# Mutating a nanobody against a PAP2/haloperoxidase domain protein

The target is a phosphatidic acid phosphatase type 2/haloperoxidase domain-containing protein from Pseudomonadaceae.

Target sequence: MMNSTLLTAMTLAVTAGLVGCAGTPQMSWSRVGDSAQRAVVSPDVWAPVAGAAVIAAGNWDHKWQRSASDHDWLFGGDANQAADSMLNLATGLSVVSALVAAPKEADTEEKWSWRGRNLALLAADRYAVTGFVEEAKEWSGRERPDGIPDDSFPSKHTAVTAVHTSFTRRNLDYIDMDPTLRYTAKAGLYTLDGLTALARVEGDKHYPTDVLVGMAVGNFFANFTYNLFLEGPERDRYNLTVIPETGGGMSLRAAMLF

Starting nanobody, numbered sequentially along the chain: EVQLVESGGRLVRTGGSLRLSCAASGYTYANSRDGWFRQAPGKEREVVAAINSELGSTWYADSVKGRFTISRDNAKNTVYLQMNSLKPEDTAVYYCARVYGDNAGPGRESFYDYWGQGTQVTVSS

Computed backbone of the complex, before any changes:
């Protein structure tokens, strides 16, 4: 029963990202398409996919996973605990950055509406990515290095971490700060993604291609919804509502305001 | 609200020079990418030049490389396009555009969220 409730939440979250496509001429569907295209051409989406393709073509997945695990490349026996800690850190950074960031031209009411949308989209993307990854795991059927069937490709930890780090990287552009600090912080967030991915590979949970594709999936969802709902003059045309579900779940509804 | 206002477009002879300005109002964050686009009669709008406000890195279309220079004065919140060695093919309506951050490349108009009204540049032979 867990799968049907989770699939429902994931479907609603993904659907909410695409709902409300009525409005000015061409705008609703062209804006959705433009937002997706901007996300796909972002280096944090295509570069991990390219890296995964290179690793797959070279047939390096098992070799590198075994080496990382057998030689304790970085984390040793604490790799999986480190991965959980890094996901928690990424989660906290994204929430804090969402509360601090705002379009500076906005008045106080719009700033808090924008922050509310930021947090709602963050939650929705976390759930949507989780559902997408779980469905893709069943479809791919890949066995983990530790022997768990149908649970390897793609990695949930790296996808969820990427959602949080990607929102944080985007939010940094809406915080007044020294440019050196901003770009150093962005580099640190990419490092956090990489360290989470390594921890999952070293901890026998995933192959390198699993974590790279997971990272790309998380970055795509985050960039797409950020582009669509949080940027530009039309960002206020969307209204997001979180609705409690019977049975303890939550759903997200999006509507375009005219 | 963010407003972008272009100015400086006029009639200029072939080989002449012209400087376009794009003043932003209601916009104080520095981390943005600014682009100049142009649309000739009957043509699709194309990117001409782009600049990142914090890194200062620039990009130019091949057709204008070496002749046009994009620059930004952060204190005035103004972006400039210096156009030298103008050709009749440069005749177009020139638009400035802006987006927060630099997450995607400079080359597509759909990557920019804020647009000016345009300023006409006409290069006579």

All structures and binding outcomes here are computer predictions, not measurements.

## G26Y? G26->Y + T28->W

What do two aromatic side chains do in CDR1?

Result: The variant is predicted to bind more weakly. Binder G26 only grazes target E105, and T28 has no steady partner. The variant cannot be placed reliably, so the cause is unclear, and the starting nanobody remains the template.

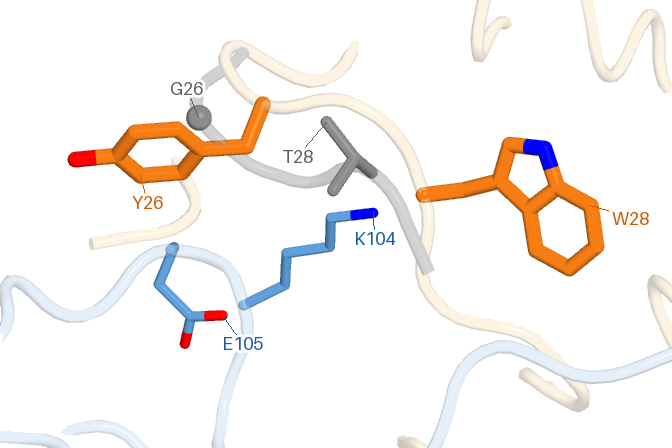
G26->Y + T28->W overlaid on the template's pose near target K104 and E105, with old side chains gray, new ones orange and target residues blue. Here and below, any dashes link polar atoms that lie close in one sampled model; only those that persist from model to model count as bonds in the text.

## Y29->L

How does leucine compare with tyrosine in CDR1?

Result: Predicted affinity falls sharply. Binder Y29 rests against target K104 and D176, while the leucine variant has no dependable pose. The broad ring may supply a fit that a smaller, branched side chain cannot.

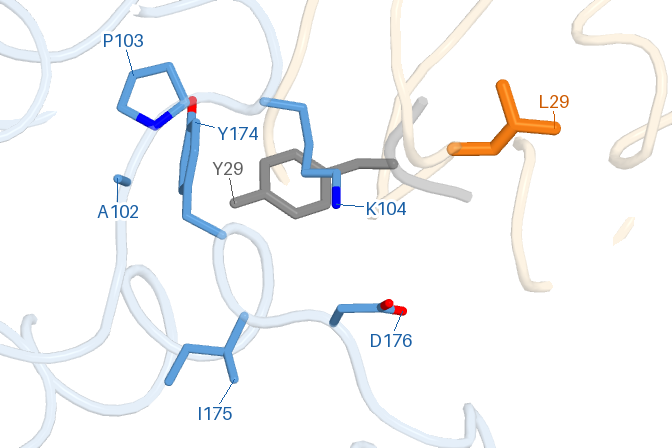
Y29->L beside target K104, Y174 and D176.

## V99->Q + S110->W

What happens when CDR3 takes on an amide and an indole?

Result: This variant comes out far ahead in the prediction and becomes the template. Binder S110 meets only target D34, whereas W110 spreads across S30, R31 and D34, plausibly burying more of that helix. Q99, like the valine before it, just brushes target R38.

Elsewhere, binder N31 gains a backbone hydrogen bond with target D173, while binder R108 and F111 lose touch with target Q37 and V41, respectively. This comparison alone cannot divide the credit between the mutations.

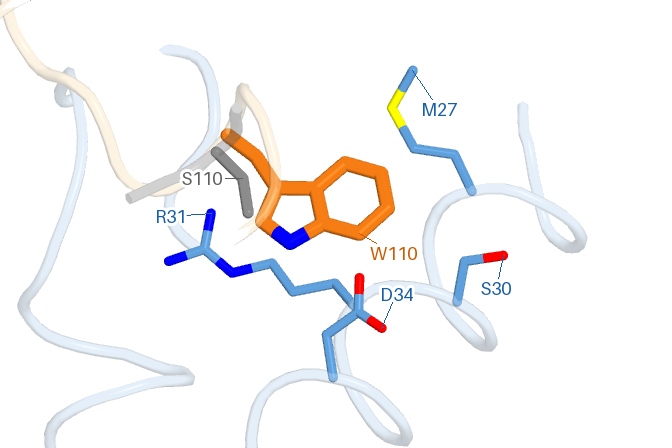
S110->W against target M27, S30, R31 and D34, with the old binder overlaid on the new pose.

## Y100->F + G101->N

What if CDR3 loses a hydroxyl and the neighboring glycine gains a side chain?

Result: The pair is expected to reduce affinity greatly. Binder Y100 lies against target P103 and Y174 and hydrogen-bonds to the K104 backbone, while G101 skims target D173. No convincing complex emerges for the variant. Losing that bond or crowding the glycine's position could each contribute.

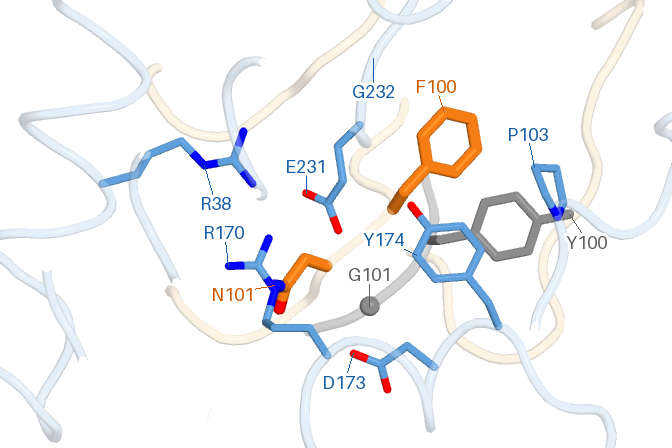
Y100->F + G101->N near target P103, D173 and Y174.

## Y29->L alongside Q99 and W110

How does this leucine fare on the updated template?

Result: Predicted binding is again much weaker. Binder Y29 contacts target D176 here, and the variant's placement is uncertain. The same outcome in both backgrounds suggests a real preference of the prediction for tyrosine over leucine.

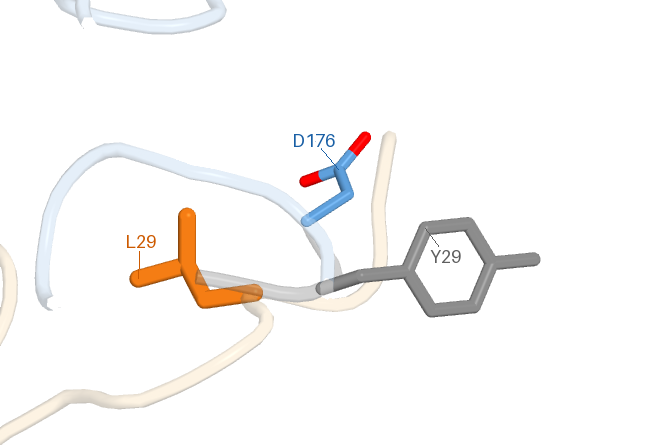
Y29->L overlaid on the template's pose beside target D176.

## N103->Q + W110->T

What comes of a longer amide at 103 and a small polar residue at 110?

Result: The variant falls far behind in the prediction. Binder Q103 still touches target R170 but trades N103's hydrogen bond with it for one to target S42. T110 hydrogen-bonds to target D34, giving up tryptophan's coverage of S30 and R31. The new bonds may not repay that lost surface, though neither mutation is isolated.

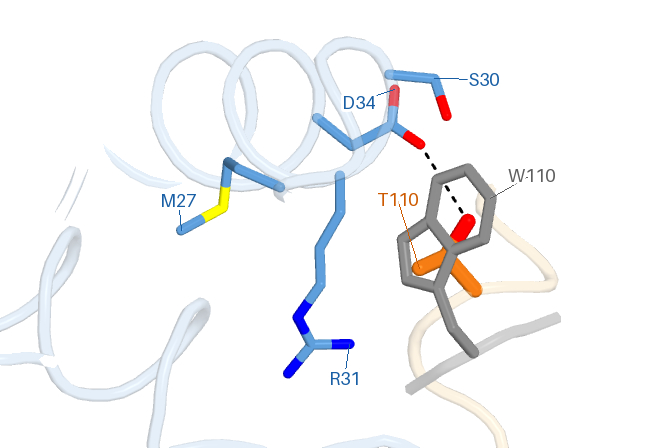
W110->T beside target M27, S30, R31 and D34.

## G101->Y + F111->S

What if CDR3 gains a ring in one place and loses one in another?

Result: Predicted affinity drops steeply. Binder F111 sits against target D34, R38 and N227, a span serine is probably too small to cover. Tyrosine may also be too bulky where G101 approaches target D173. Without a trustworthy pose for the variant, both explanations are tentative.

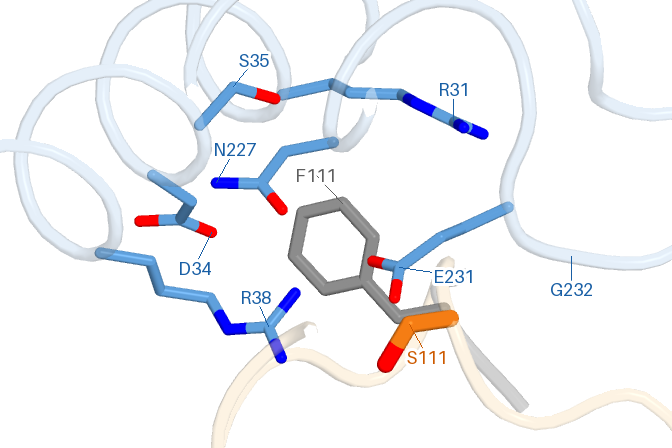
F111->S overlaid on the template's pose among target R31, D34, R38 and N227.

## E54->D + D102->N

How does the binder respond to shortening a CDR2 acid and neutralizing a CDR3 acid?

Result: It is predicted to bind far more weakly. Binder E54 forms a salt bridge with target R182 and leans on P179 and Y183. Binder D102, although near the like-charged target D173, pairs with K186 and hydrogen-bonds to Y183. Either salt bridge could suffer, but the variant's geometry is unresolved.

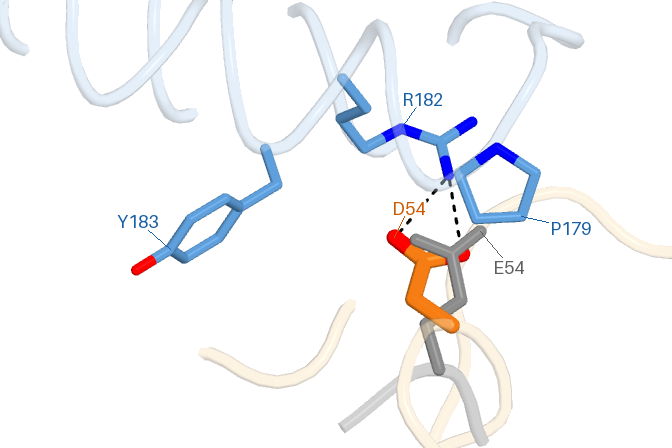
E54->D beside target P179, R182 and Y183.

## D102->N + R108->Y

What follows from removing a negative and a positive charge from CDR3?

Result: A large loss of affinity is expected. In the template, binder D102 pairs with target K186, and binder R108 with target D34. Neutral replacements cannot form these salt bridges, which may explain the loss, although there is no reliable pose to inspect.

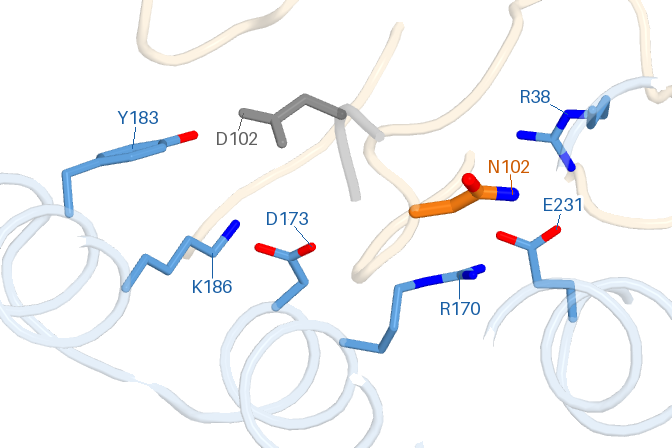
D102->N overlaid on the template's pose near target D173, Y183 and K186.

## Q99->V

What does restoring the original valine do while W110 stays?

Result: Predicted affinity falls a long way, so glutamine matters in this background. Its own contacts hardly explain why: Q99 only grazes target R38, and V99 has no steady partner. However, binder A104 loses its contact with R38, and G105 its backbone hydrogen bond to it, suggesting that Q99 helps shape CDR3.

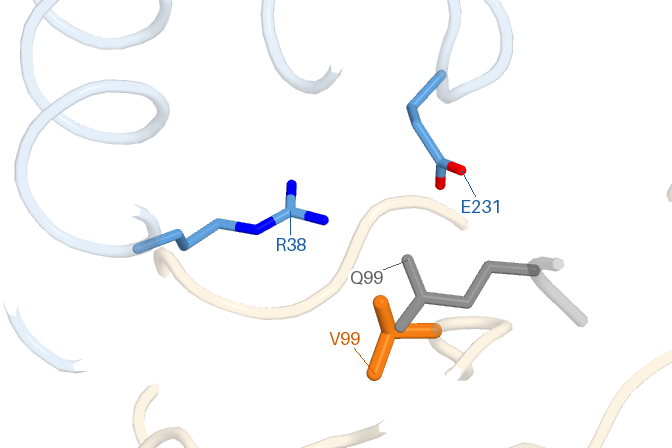
Q99->V near target R38 and E231.

## W110->L + F111->T

How do smaller side chains compare with these adjacent CDR3 aromatics?

Result: They come out far behind in the prediction. Between them, the rings cover target S30, R31, D34, R38 and N227. Their replacements make only glancing contacts around target R31, R38 and G232, and binder E54 and D102 lose interactions with target Y183. The rings may therefore help seat the wider interface.

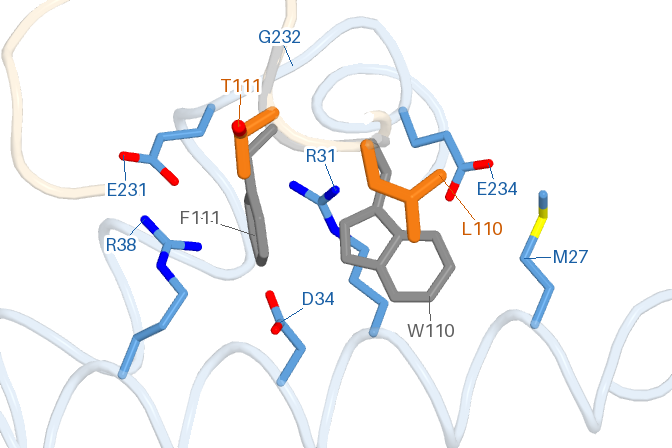
W110->L + F111->T near target R31, D34, R38 and G232.

## G105->L

What happens when a glycine in the middle of CDR3 becomes leucine?

Result: The variant is predicted to bind more tightly, and L105 joins Q99 and W110 in the template. Glycine's backbone hydrogen bond to target R38 gives way to leucine's contacts with Q37 and V41. Covering the nonpolar valine is a plausible source of the gain.

Binder N103 also shifts from target R170 to R38, while binder Y29 and A30 gain backbone hydrogen bonds to target R182 and D176, respectively.

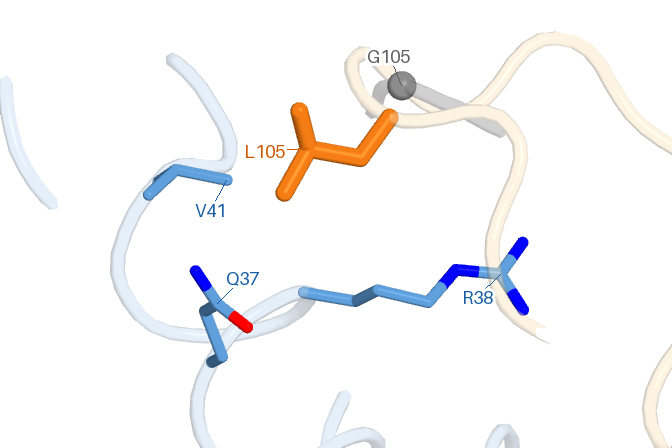
G105->L beside target Q37, R38 and V41.

## E54->D

What does shortening the CDR2 acid do by itself?

Result: Predicted binding is much weaker. D54 keeps the salt bridge to target R182 and the contact with P179, but it loses Y183 and sits near the negative D173. Binder L55 also loses target Y183. Glutamate's extra methylene seems to allow the charge pairing with better packing and less repulsion.

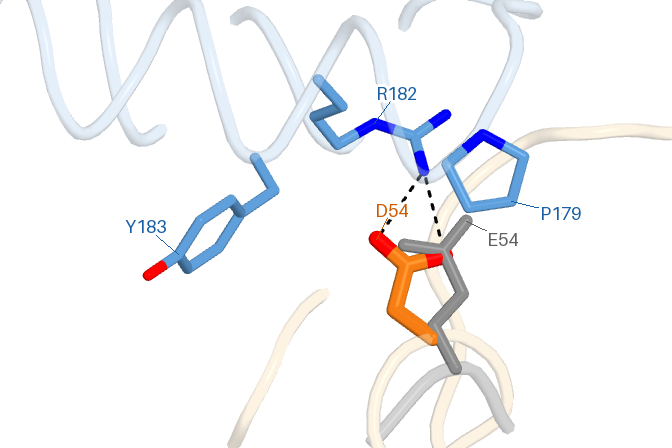
E54->D with target P179, R182 and Y183.

## P106->E

What if a CDR3 proline becomes a flexible acid?

Result: The mutation is expected to reduce affinity substantially. Binder P106 scarcely reaches target R38, and E106 has no stable contact. Other binder residues even gain interactions, so the contacts do not explain the outcome. Proline's rigidity may support the loop's shape.

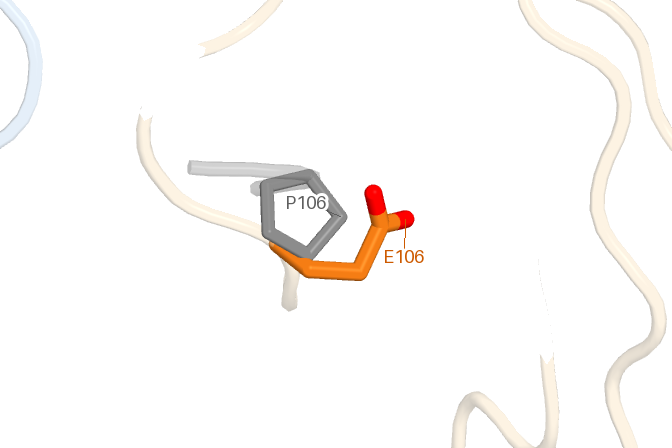
P106->E, with no target residue close enough to draw.

## N103->G + F111->Y

What is the effect of deleting one CDR3 side chain and adding a hydroxyl to another?

Result: The variant trails far behind in the prediction. Binder N103 touches target R38, and F111 nestles among target R31, D34, R38 and N227. Glycine might loosen the loop, or the hydroxyl might not fit, but the modelled complex is too uncertain to tell.

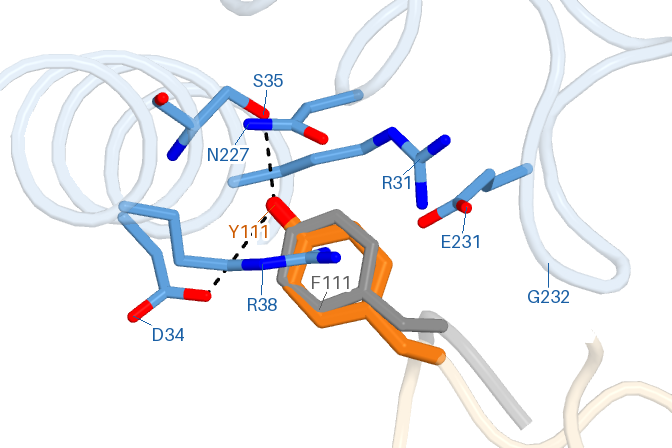
F111->Y among target R31, D34, R38 and N227.

## Y29->L + Y100->V

How do aliphatic residues fare in place of tyrosines in CDR1 and CDR3?

Result: Predicted affinity falls heavily. L29 touches target M177, giving up Y29's contact with D176 and backbone hydrogen bond to R182. V100 keeps target Y174 and adds D173, but lacks Y100's contact with P103 and hydrogen bond to the K104 backbone. The shorter side chains appear to suit these target loops less well, though their effects are not separated here.

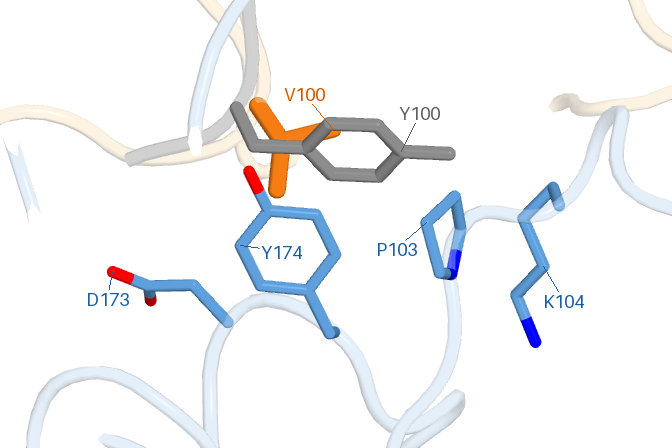
Y100->V near target P103, K104, D173 and Y174.

## V99->Q + G105->L + S110->W

The best design carries these three CDR3 mutations. It is predicted to bind far more tightly than the starting nanobody, with a confidently modelled interface.

Final sequence: EVQLVESGGRLVRTGGSLRLSCAASGYTYANSRDGWFRQAPGKEREVVAAINSELGSTWYADSVKGRFTISRDNAKNTVYLQMNSLKPEDTAVYYCARQYGDNALPGREWFYDYWGQGTQVTVSS

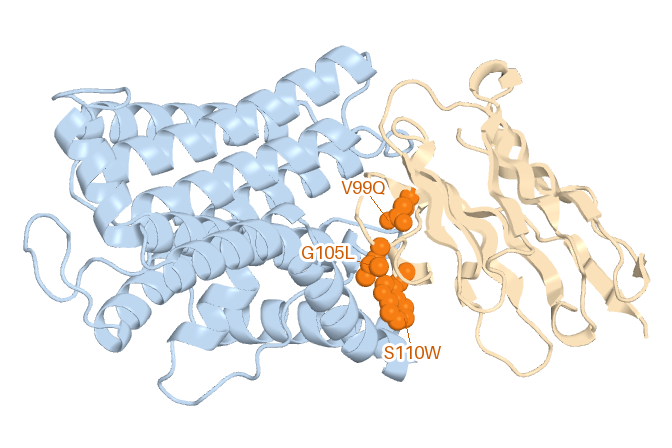
The final complex, with the target pale blue, the binder pale orange and the side chains of Q99, L105 and W110 as orange spheres.

## What this target wants from a binder

The predictions favor generous CDR3 coverage of the target's helical surface from M27 to V41. In the final design, binder W110 covers target M27, S30, R31 and D34, F111 reaches R38 and N227, and the nonpolar L105 meets Q37 and V41. Glutamine is preferred to valine at binder position 99, where it ends up hydrogen-bonded to target R38.

Elsewhere, they favor keeping binder tyrosines at 29 and 100, against the target loops around D176 and P103. Binder acids face the target's basic residues: a full-length glutamate at 54 for R182, and D102 for K186. The evidence at binder positions 100, 102, 110 and 111 comes only from paired mutations, so it is less specific.

The changes to avoid, by these predictions, are shrinking the interface aromatics, shortening E54, neutralizing salt-bridge partners and adding aromatic bulk at 26 and 28 together. Sparse contact is also no license to mutate: Q99 and P106 hardly reach the target in the templates where they are replaced, yet each replacement carries a large predicted cost.